Biochemist: What surface of the target, an actinomycete REase AHJR-like domain-containing protein, does this 63-residue minibinder cover?

Structural biologist: A largely hydrophobic patch of helices and neighboring loops, with a few charged and polar side chains.

Biochemist: Here is the target: MADALEVVRDRKNRALETEVAQTLRAAGYVVVERIREQDPQRLGVPSLQTEIDVVAGRGADSAIWLIEVKDPADVHVTPEIRRHLDGFYVDRRKPCYATQLQRKLDDLAPYADKVAATLGLPTSAQPRVVKAIFVTRAPVPAGFVGGPFQFHTLRDLVAALDGANP

And the starting binder: MSAAEEEREFLEFFLRAFERAQRRYERAKGRKPSVEAVLRLFRRRFGSPEGFRAEFRRERRAR

Folding the sequences together gives this model.
């Protein structure tokens, strides 16, 4: 059950998620969005630990993209920037966003070819590989600091994905 | 020292550098910079995230 503030934050993330999906579809990607943990069959996997924001693939490209969408509020002072960085990289009672994305990647990675088949993609001569990234609306401090996953902005997204699958 | 401790030290190093860049920008421009403006300064000074992490490691070793 979400409170009013959580509903507002979810609307921002969902709006960016919609724009990501539209942008990728226009570039020829097959895209599925908002795959609930109770619906793992939508990706052809046996189970999901949590909801998946976006999964995308194109043709026989080796990469199957697992995309986590974050539209964080602007940060301006050190305590805000610290909370932002901790949210991405420091586990507490809840896992940080990077740990959460790793868990999602763990659910999909053994099944990359099954995921591709479920999306209706053609058989590929090369084994498919699931690659996980964060997508944000604007550059964020967590993206510069870096960690186990790359960040792309919505503006740079198609170029980044196309460059990874020439 | 553990990998987790090193990563916490790296995050603190970044925060100090970010704050210094914000203060420098405010002194020069009379207003607070956006995150994007500070990250452009980081790109100019350090080249890349990898360059910045290399700077952290160099300073860590010098201690």
């Amino acid at each position: 059950m979400a409170d009013a503030l959580e509903v507002v934050r979810d609307r921002k993330n969902r709006a960016l998620e919609t724009e990501v999906a539209q942008t990728l579809r226009a570039a020829g990607y097959v895209v599925v969005e908002r795959i609930r943990e109770q619906d793992p069959q939508r990706l052809g996997v046996p189970s999901l630990q949590t909801e998946i924001d976006v999964v995308a693939g194109r043709g026989a490209d080796s990469a199957i993209w697992l995309i986590e969408v974050k539209d964080p509020a602007d940060v301006h002072v050190t305590p805000e920037i610290r909370r932002h960085l901790d949210g991405f990289y420091v586990d507490r009672r809840k896992p940080c966003y990077a740990t959460q994305l790793q868990r999602k990647l763990d659910d999909l990675a053994p099944y990359a070819d099954k995921v591709a088949a479920t999306l209706g993609l053609p058989t590929s001569a090369q084994p498919r590989v699931v690659k996980a990234i964060f997508v944000t609306r604007a550059p964020v401090p967590a993206g510069f600091v870096g960690g186990p996953f790359q960040f792309h902005t919505l503006r740079d997204l198609v170029a980044a994905l196309d460059g990874a699958n020439p | 020292m553990s990998a987790a401790e090193e990563e916490r030290e790296f995050l603190e190093f970044f925060l100090r550098a970010f704050e210094r860049a914000q203060r420098r920008y405010e002194r020069a421009k009379g207003r607070k910079p956006s995150v994007e403006a500070v990250l452009r300064l980081f790109r100019r000074r350090f080249g890349s995230p990898e360059g910045f992490r290399a700077e952290f490691r160099r300073e860590r070793r010098a201690r």

Structural biologist: All structures and binding outcomes here are computed, not measured. The binder's first helix lies along target T78, I81, R82 and L85, its second covers the P139 to F144 stretch, and its third also reaches F144. Each candidate makes swaps in the working design, the best binder so far.

Biochemist: Take R8N: good idea or bad idea for binding?

Structural biologist: Neither, really. Predicted binding holds steady. Binder R8, in the first helix, has no stable contact. Asparagine hydrogen-bonds to target R82, but to no evident benefit, so R8 stays.

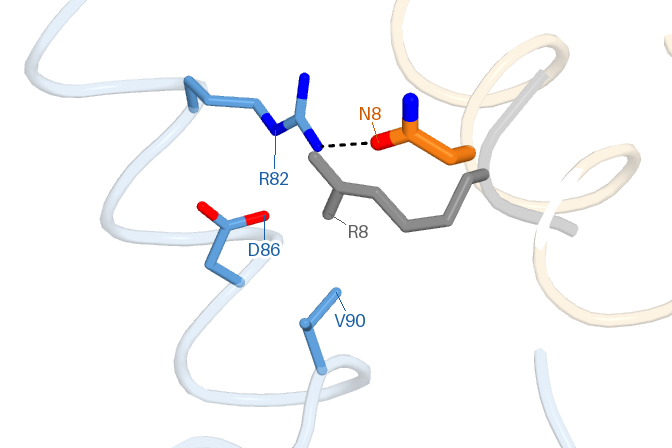
R8N near target R82, D86 and V90, with the old side chain gray, the new one orange and target residues blue. The close-ups each come from a single predicted structure, whose polar contacts are dashed; the text counts only contacts that most of the models share.

Biochemist: Is the R53N variant predicted to be a stronger binder than the working design?

Structural biologist: No, it is predicted to be far weaker. Binder R53, in the third helix, only grazes target V145, yet with asparagine the complex can't be modelled reliably. So light a contact doesn't explain the loss.

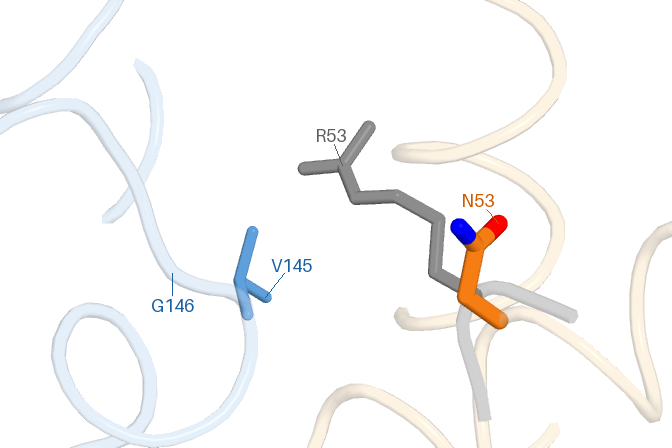
R53N with target V145 and G146.

Biochemist: Would you expect P33V+F42V to bind less well?

Structural biologist: Yes, it is predicted to bind much less well, and no dependable arrangement emerges. The binder's loop residue P33 brushes target H76, while F42, in the second helix, rests against target F144. Valine may loosen the loop or be too short to reach F144; the pair doesn't tell us which.

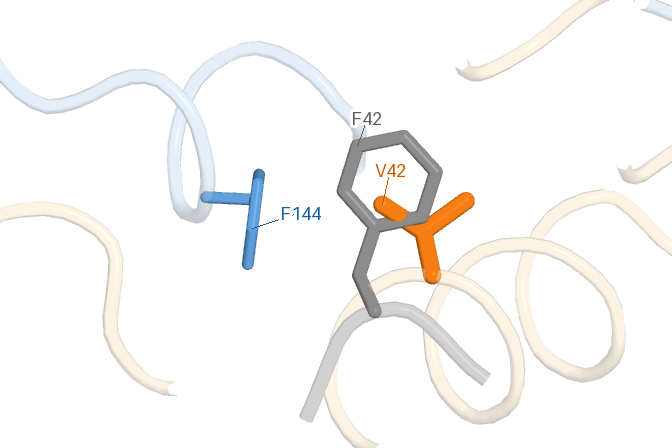
F42V with target F144.

Biochemist: L39F: good idea or bad?

Structural biologist: Bad idea; predicted binding drops sharply. Binder L39, in the second helix, nestles against target P139, V140 and F144. With phenylalanine there is no trustworthy placement, perhaps because the ring is too bulky for that space.

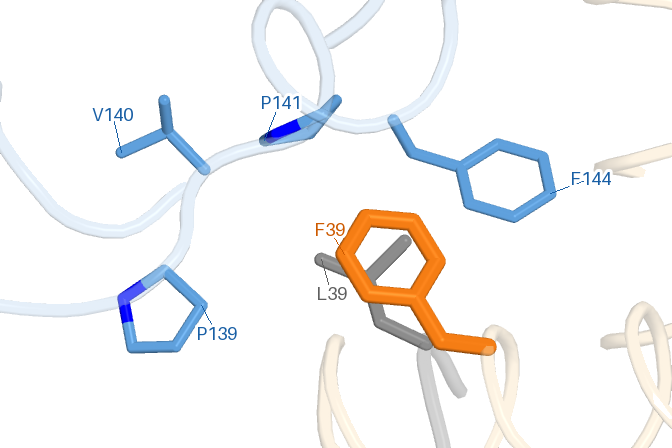
L39F among target P139, V140, P141 and F144.

Biochemist: Is F10Y predicted to make a stronger binder?

Structural biologist: Yes, stronger in the prediction, and it becomes the working design. Both rings lie against target V145 from the first helix. Tyrosine's hydroxyl might suit a partly exposed position, though no new bond accounts for the gain. Binder R8 also now sits near target R92, a like charge.

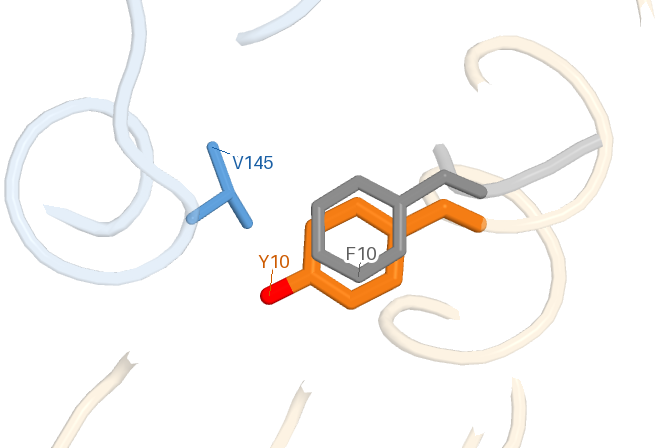
F10Y with target V145.

Biochemist: Would you expect K29H to bind less well?

Structural biologist: No, comparable binding is expected. Neither lysine nor histidine at this spot in the binder's first helix keeps a contact with the target. K29 stays.

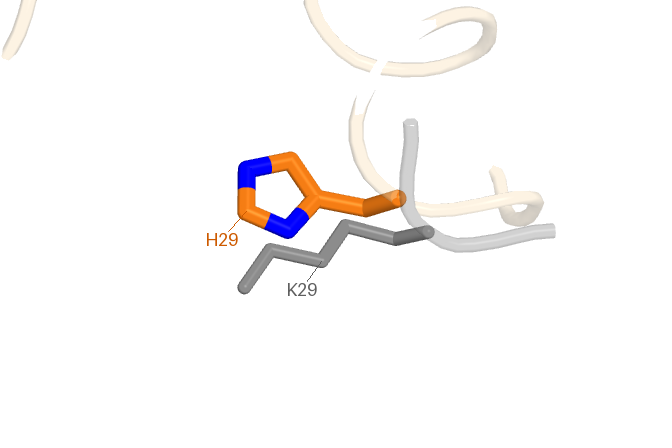
K29H, with no target residue close enough to draw.

Biochemist: Is R43N a good idea?

Structural biologist: It makes little predicted difference. Both side chains touch target F144 from the second helix, so arginine's charge seems unnecessary there. Binder R8 no longer sits near target R92, without apparent reward. The swap isn't kept.

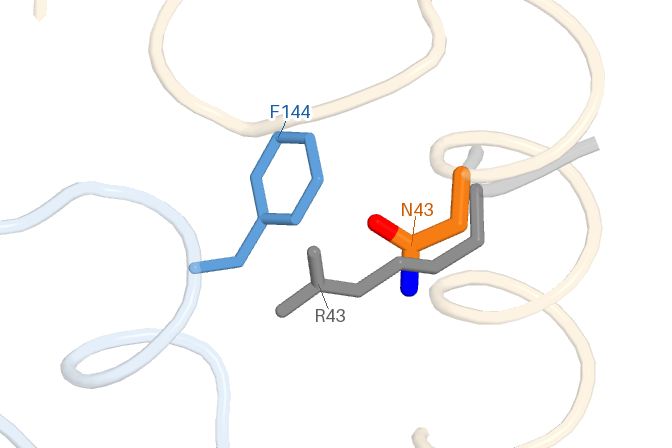
R43N with target F144.

Biochemist: Is V35T modelled as stronger than the working design?

Structural biologist: No, it is modelled as equivalent. Binder V35, in the second helix, contacts target V75, V140 and P141. Threonine keeps P141 and hydrogen-bonds to D74 and the V75 backbone, while the first helix adds contacts with V75 and T78. The new bonds may merely offset lost hydrophobic packing and the cost of shedding water. Valine stays.

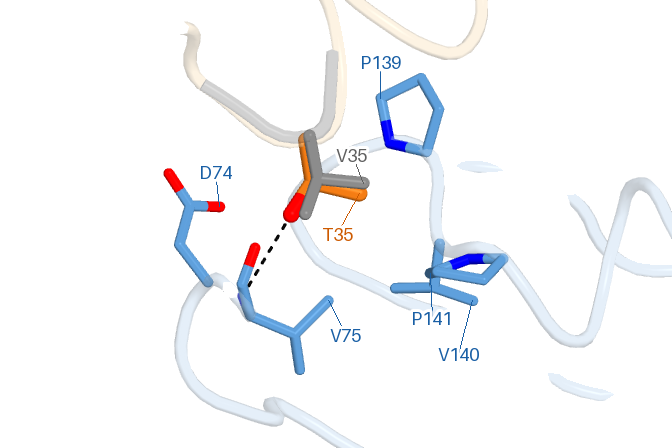
V35T with target D74, V75, P139, V140 and P141.

Biochemist: Is P49L expected to bind less well?

Structural biologist: Yes, its predicted binding is weaker. Binder P49, in the third helix, sits against target F144, whereas leucine shifts to V145 and G146. Giving up the aromatic partner may be the cost, so proline remains.

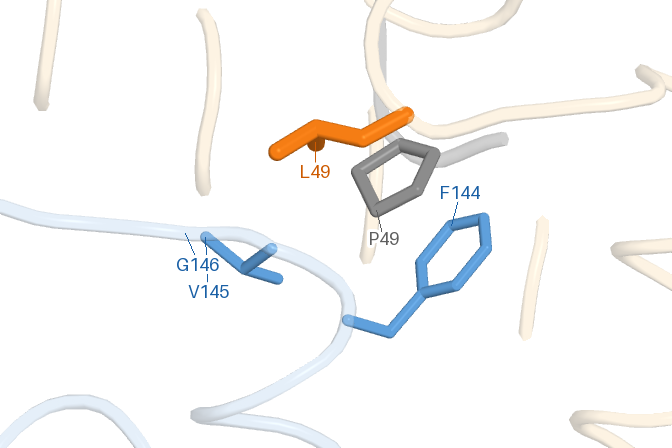
P49L with target F144, V145 and G146.

Biochemist: What about L11R, good idea or bad?

Structural biologist: Good idea, predicted affinity rises, and this is the new working design. Binder L11, in the first helix, only skims target L85, V90 and V145. Arginine settles against L85, plausibly using its long hydrocarbon stem while its charge stays in water. The like-charge approach of binder R8 to target R92 disappears, as does binder L39's contact with target P141.

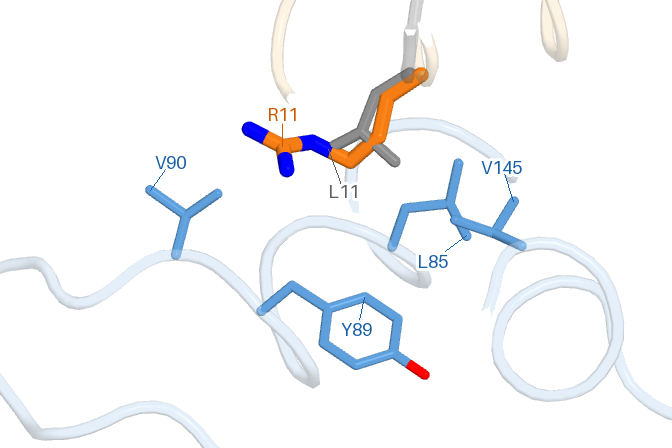
L11R with target L85, Y89, V90 and V145.

Biochemist: Is Y10E+L39I predicted to be a stronger binder?

Structural biologist: No, far weaker by the prediction. At binder position 10, a ring against target V145 gives way to a hydrogen bond with the G146 backbone. Isoleucine at 39 keeps target P139 and V140 but trades F144 for P141. Binder F46 picks up F144, and binder V35 loses V140. Either swap could be responsible, since each gives up a hydrophobic contact.

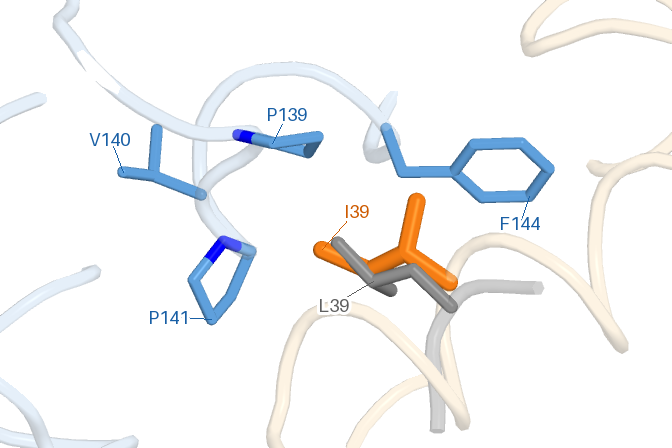
L39I among target P139, V140, P141 and F144.

Biochemist: Would you expect E12W to bind less well?

Structural biologist: Yes, it is predicted to bind more weakly. Binder E12, in the first helix, forms a salt bridge with target R82. Tryptophan hardly reaches that arginine and has no charge to offer, which probably explains the drop. E12 stays.

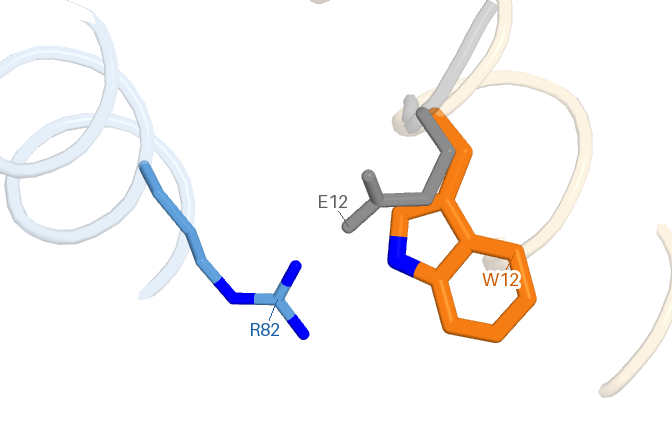
E12W with target R82.

Biochemist: L15I+F42L: good idea or bad idea?

Structural biologist: Good idea; computed affinity rises, and both enter the working design. Binder L15, in the first helix, contacts target T78, I81, R82 and L85; isoleucine keeps only the last two. Leucine at 42 still meets F144. Meanwhile binder E19 gains packing against target T78, and binder L39 regains P141. The helices may seat better, but neither swap can be credited alone.

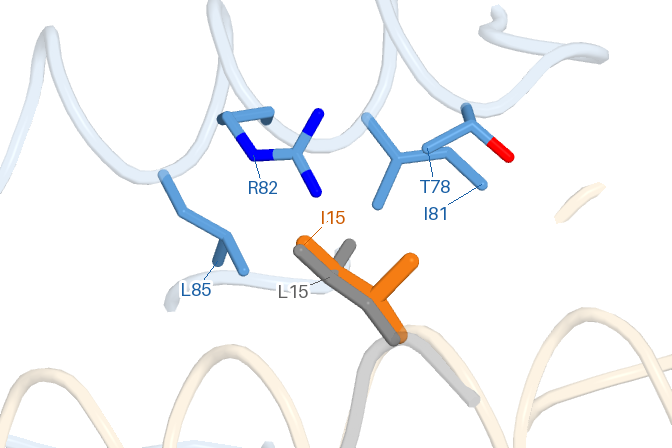
L15I with target T78, I81, R82 and L85.

Biochemist: Is F13Y+F18Y modelled as stronger than that?

Structural biologist: No, equivalent in the prediction. Both are in the first helix. Position 13 makes no lasting contact either way, and either ring at 18 leans on target I81. Binder V35 loses its packing against target D74 and V75. The hydroxyls seem tolerated, but aren't adopted.

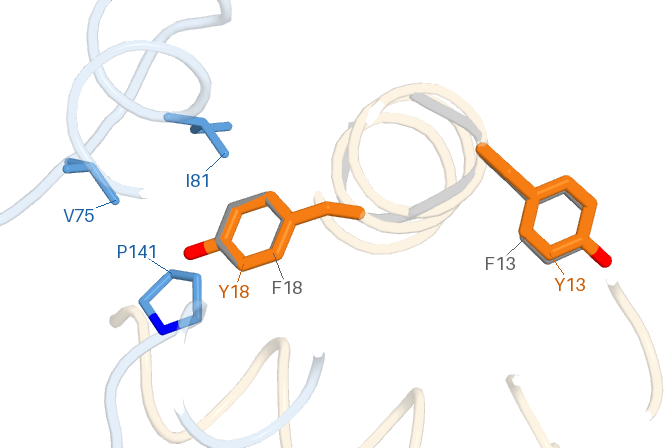
F13Y+F18Y with target V75, I81 and P141.

Biochemist: Would you expect R43L+P49N to bind less well?

Structural biologist: No, comparable binding is predicted. Leucine at 43 presses on target F144, which arginine now only brushes. Asparagine at 49 retains proline's contact with F144 and hydrogen-bonds to its backbone. That fits the idea that position 49 should stay on F144, though the partner swap clouds the comparison. Neither is kept.

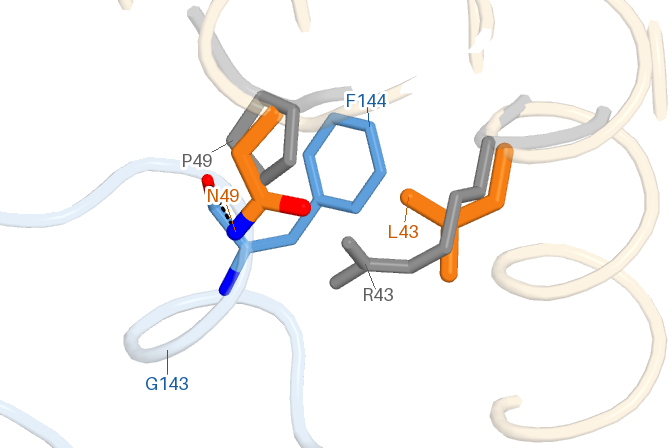
R43L+P49N with target G143 and F144.

Biochemist: And R53H, good idea or bad?

Structural biologist: Neither; modelled binding holds steady. Arginine's faint contacts with target V145 and G146 vanish with histidine, so they look dispensable. Why asparagine fares so poorly here, in an earlier working design, remains unexplained. R53 stays.

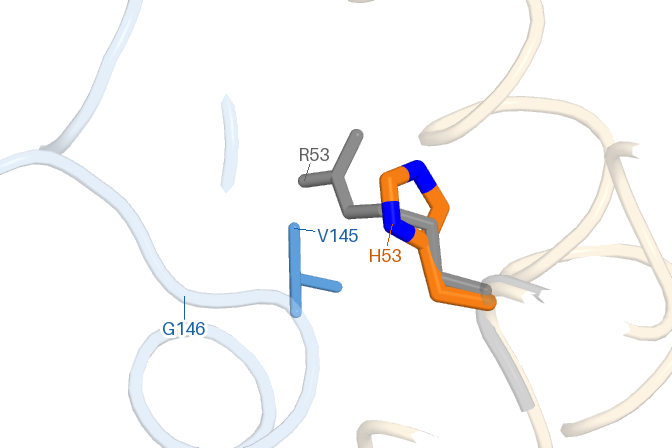
R53H with target V145 and G146.

Biochemist: Is V35T+R40E predicted to give a stronger binder?

Structural biologist: No, predicted binding is equivalent. Binder V35 already hydrogen-bonds through its backbone to target D74 and touches D74, V75 and P141. Threonine bonds to D74 and the V75 backbone, trading away valine's packing on V75, which binder F18 picks up. Position 40, also in the second helix, has no stable contact with either charge. The working design stands.

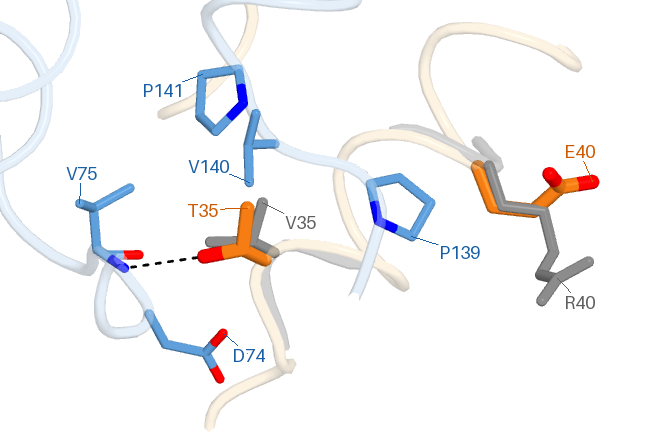
V35T+R40E with target D74, V75, P139, V140 and P141.

Biochemist: So which design is best overall?

Structural biologist: The one carrying F10Y+L11R+L15I+F42L. It is predicted to bind far better than the start, with a confidently modelled interface.

Its sequence is: MSAAEEEREYREFFIRAFERAQRRYERAKGRKPSVEAVLRLLRRRFGSPEGFRAEFRRERRAR

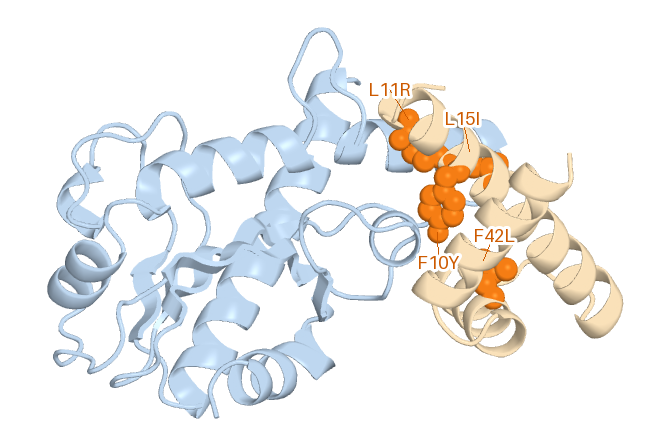
The final complex, with the target pale blue, the binder pale orange and side chains that differ from the start as orange spheres.

Biochemist: What does this target want from a binder?

Structural biologist: The predictions favor well-fitted hydrophobic cover of target P139 to V145. Binder F14, L39, L42, P49 and F52 surround F144, Y10 lays its ring on V145, and V35 or a similarly small threonine meets D74 and P141. Along the target's helix, they favor binder R11 and I15 against L85, an aromatic ring at 18 against I81, and an acid at 12 for R82. Binder E19 and Q22 supply hydrogen bonds to target T78 and the H76 backbone, though those positions, like 14 and 52, are never varied.

They disfavor phenylalanine at binder position 39, tryptophan at 12, leucine at 49 and asparagine at 53, along with the pairs P33V+F42V and Y10E+L39I. Extra hydrogen bonds alone bring no predicted gain, so the models favor preserving the salt bridge and the close fit around target F144.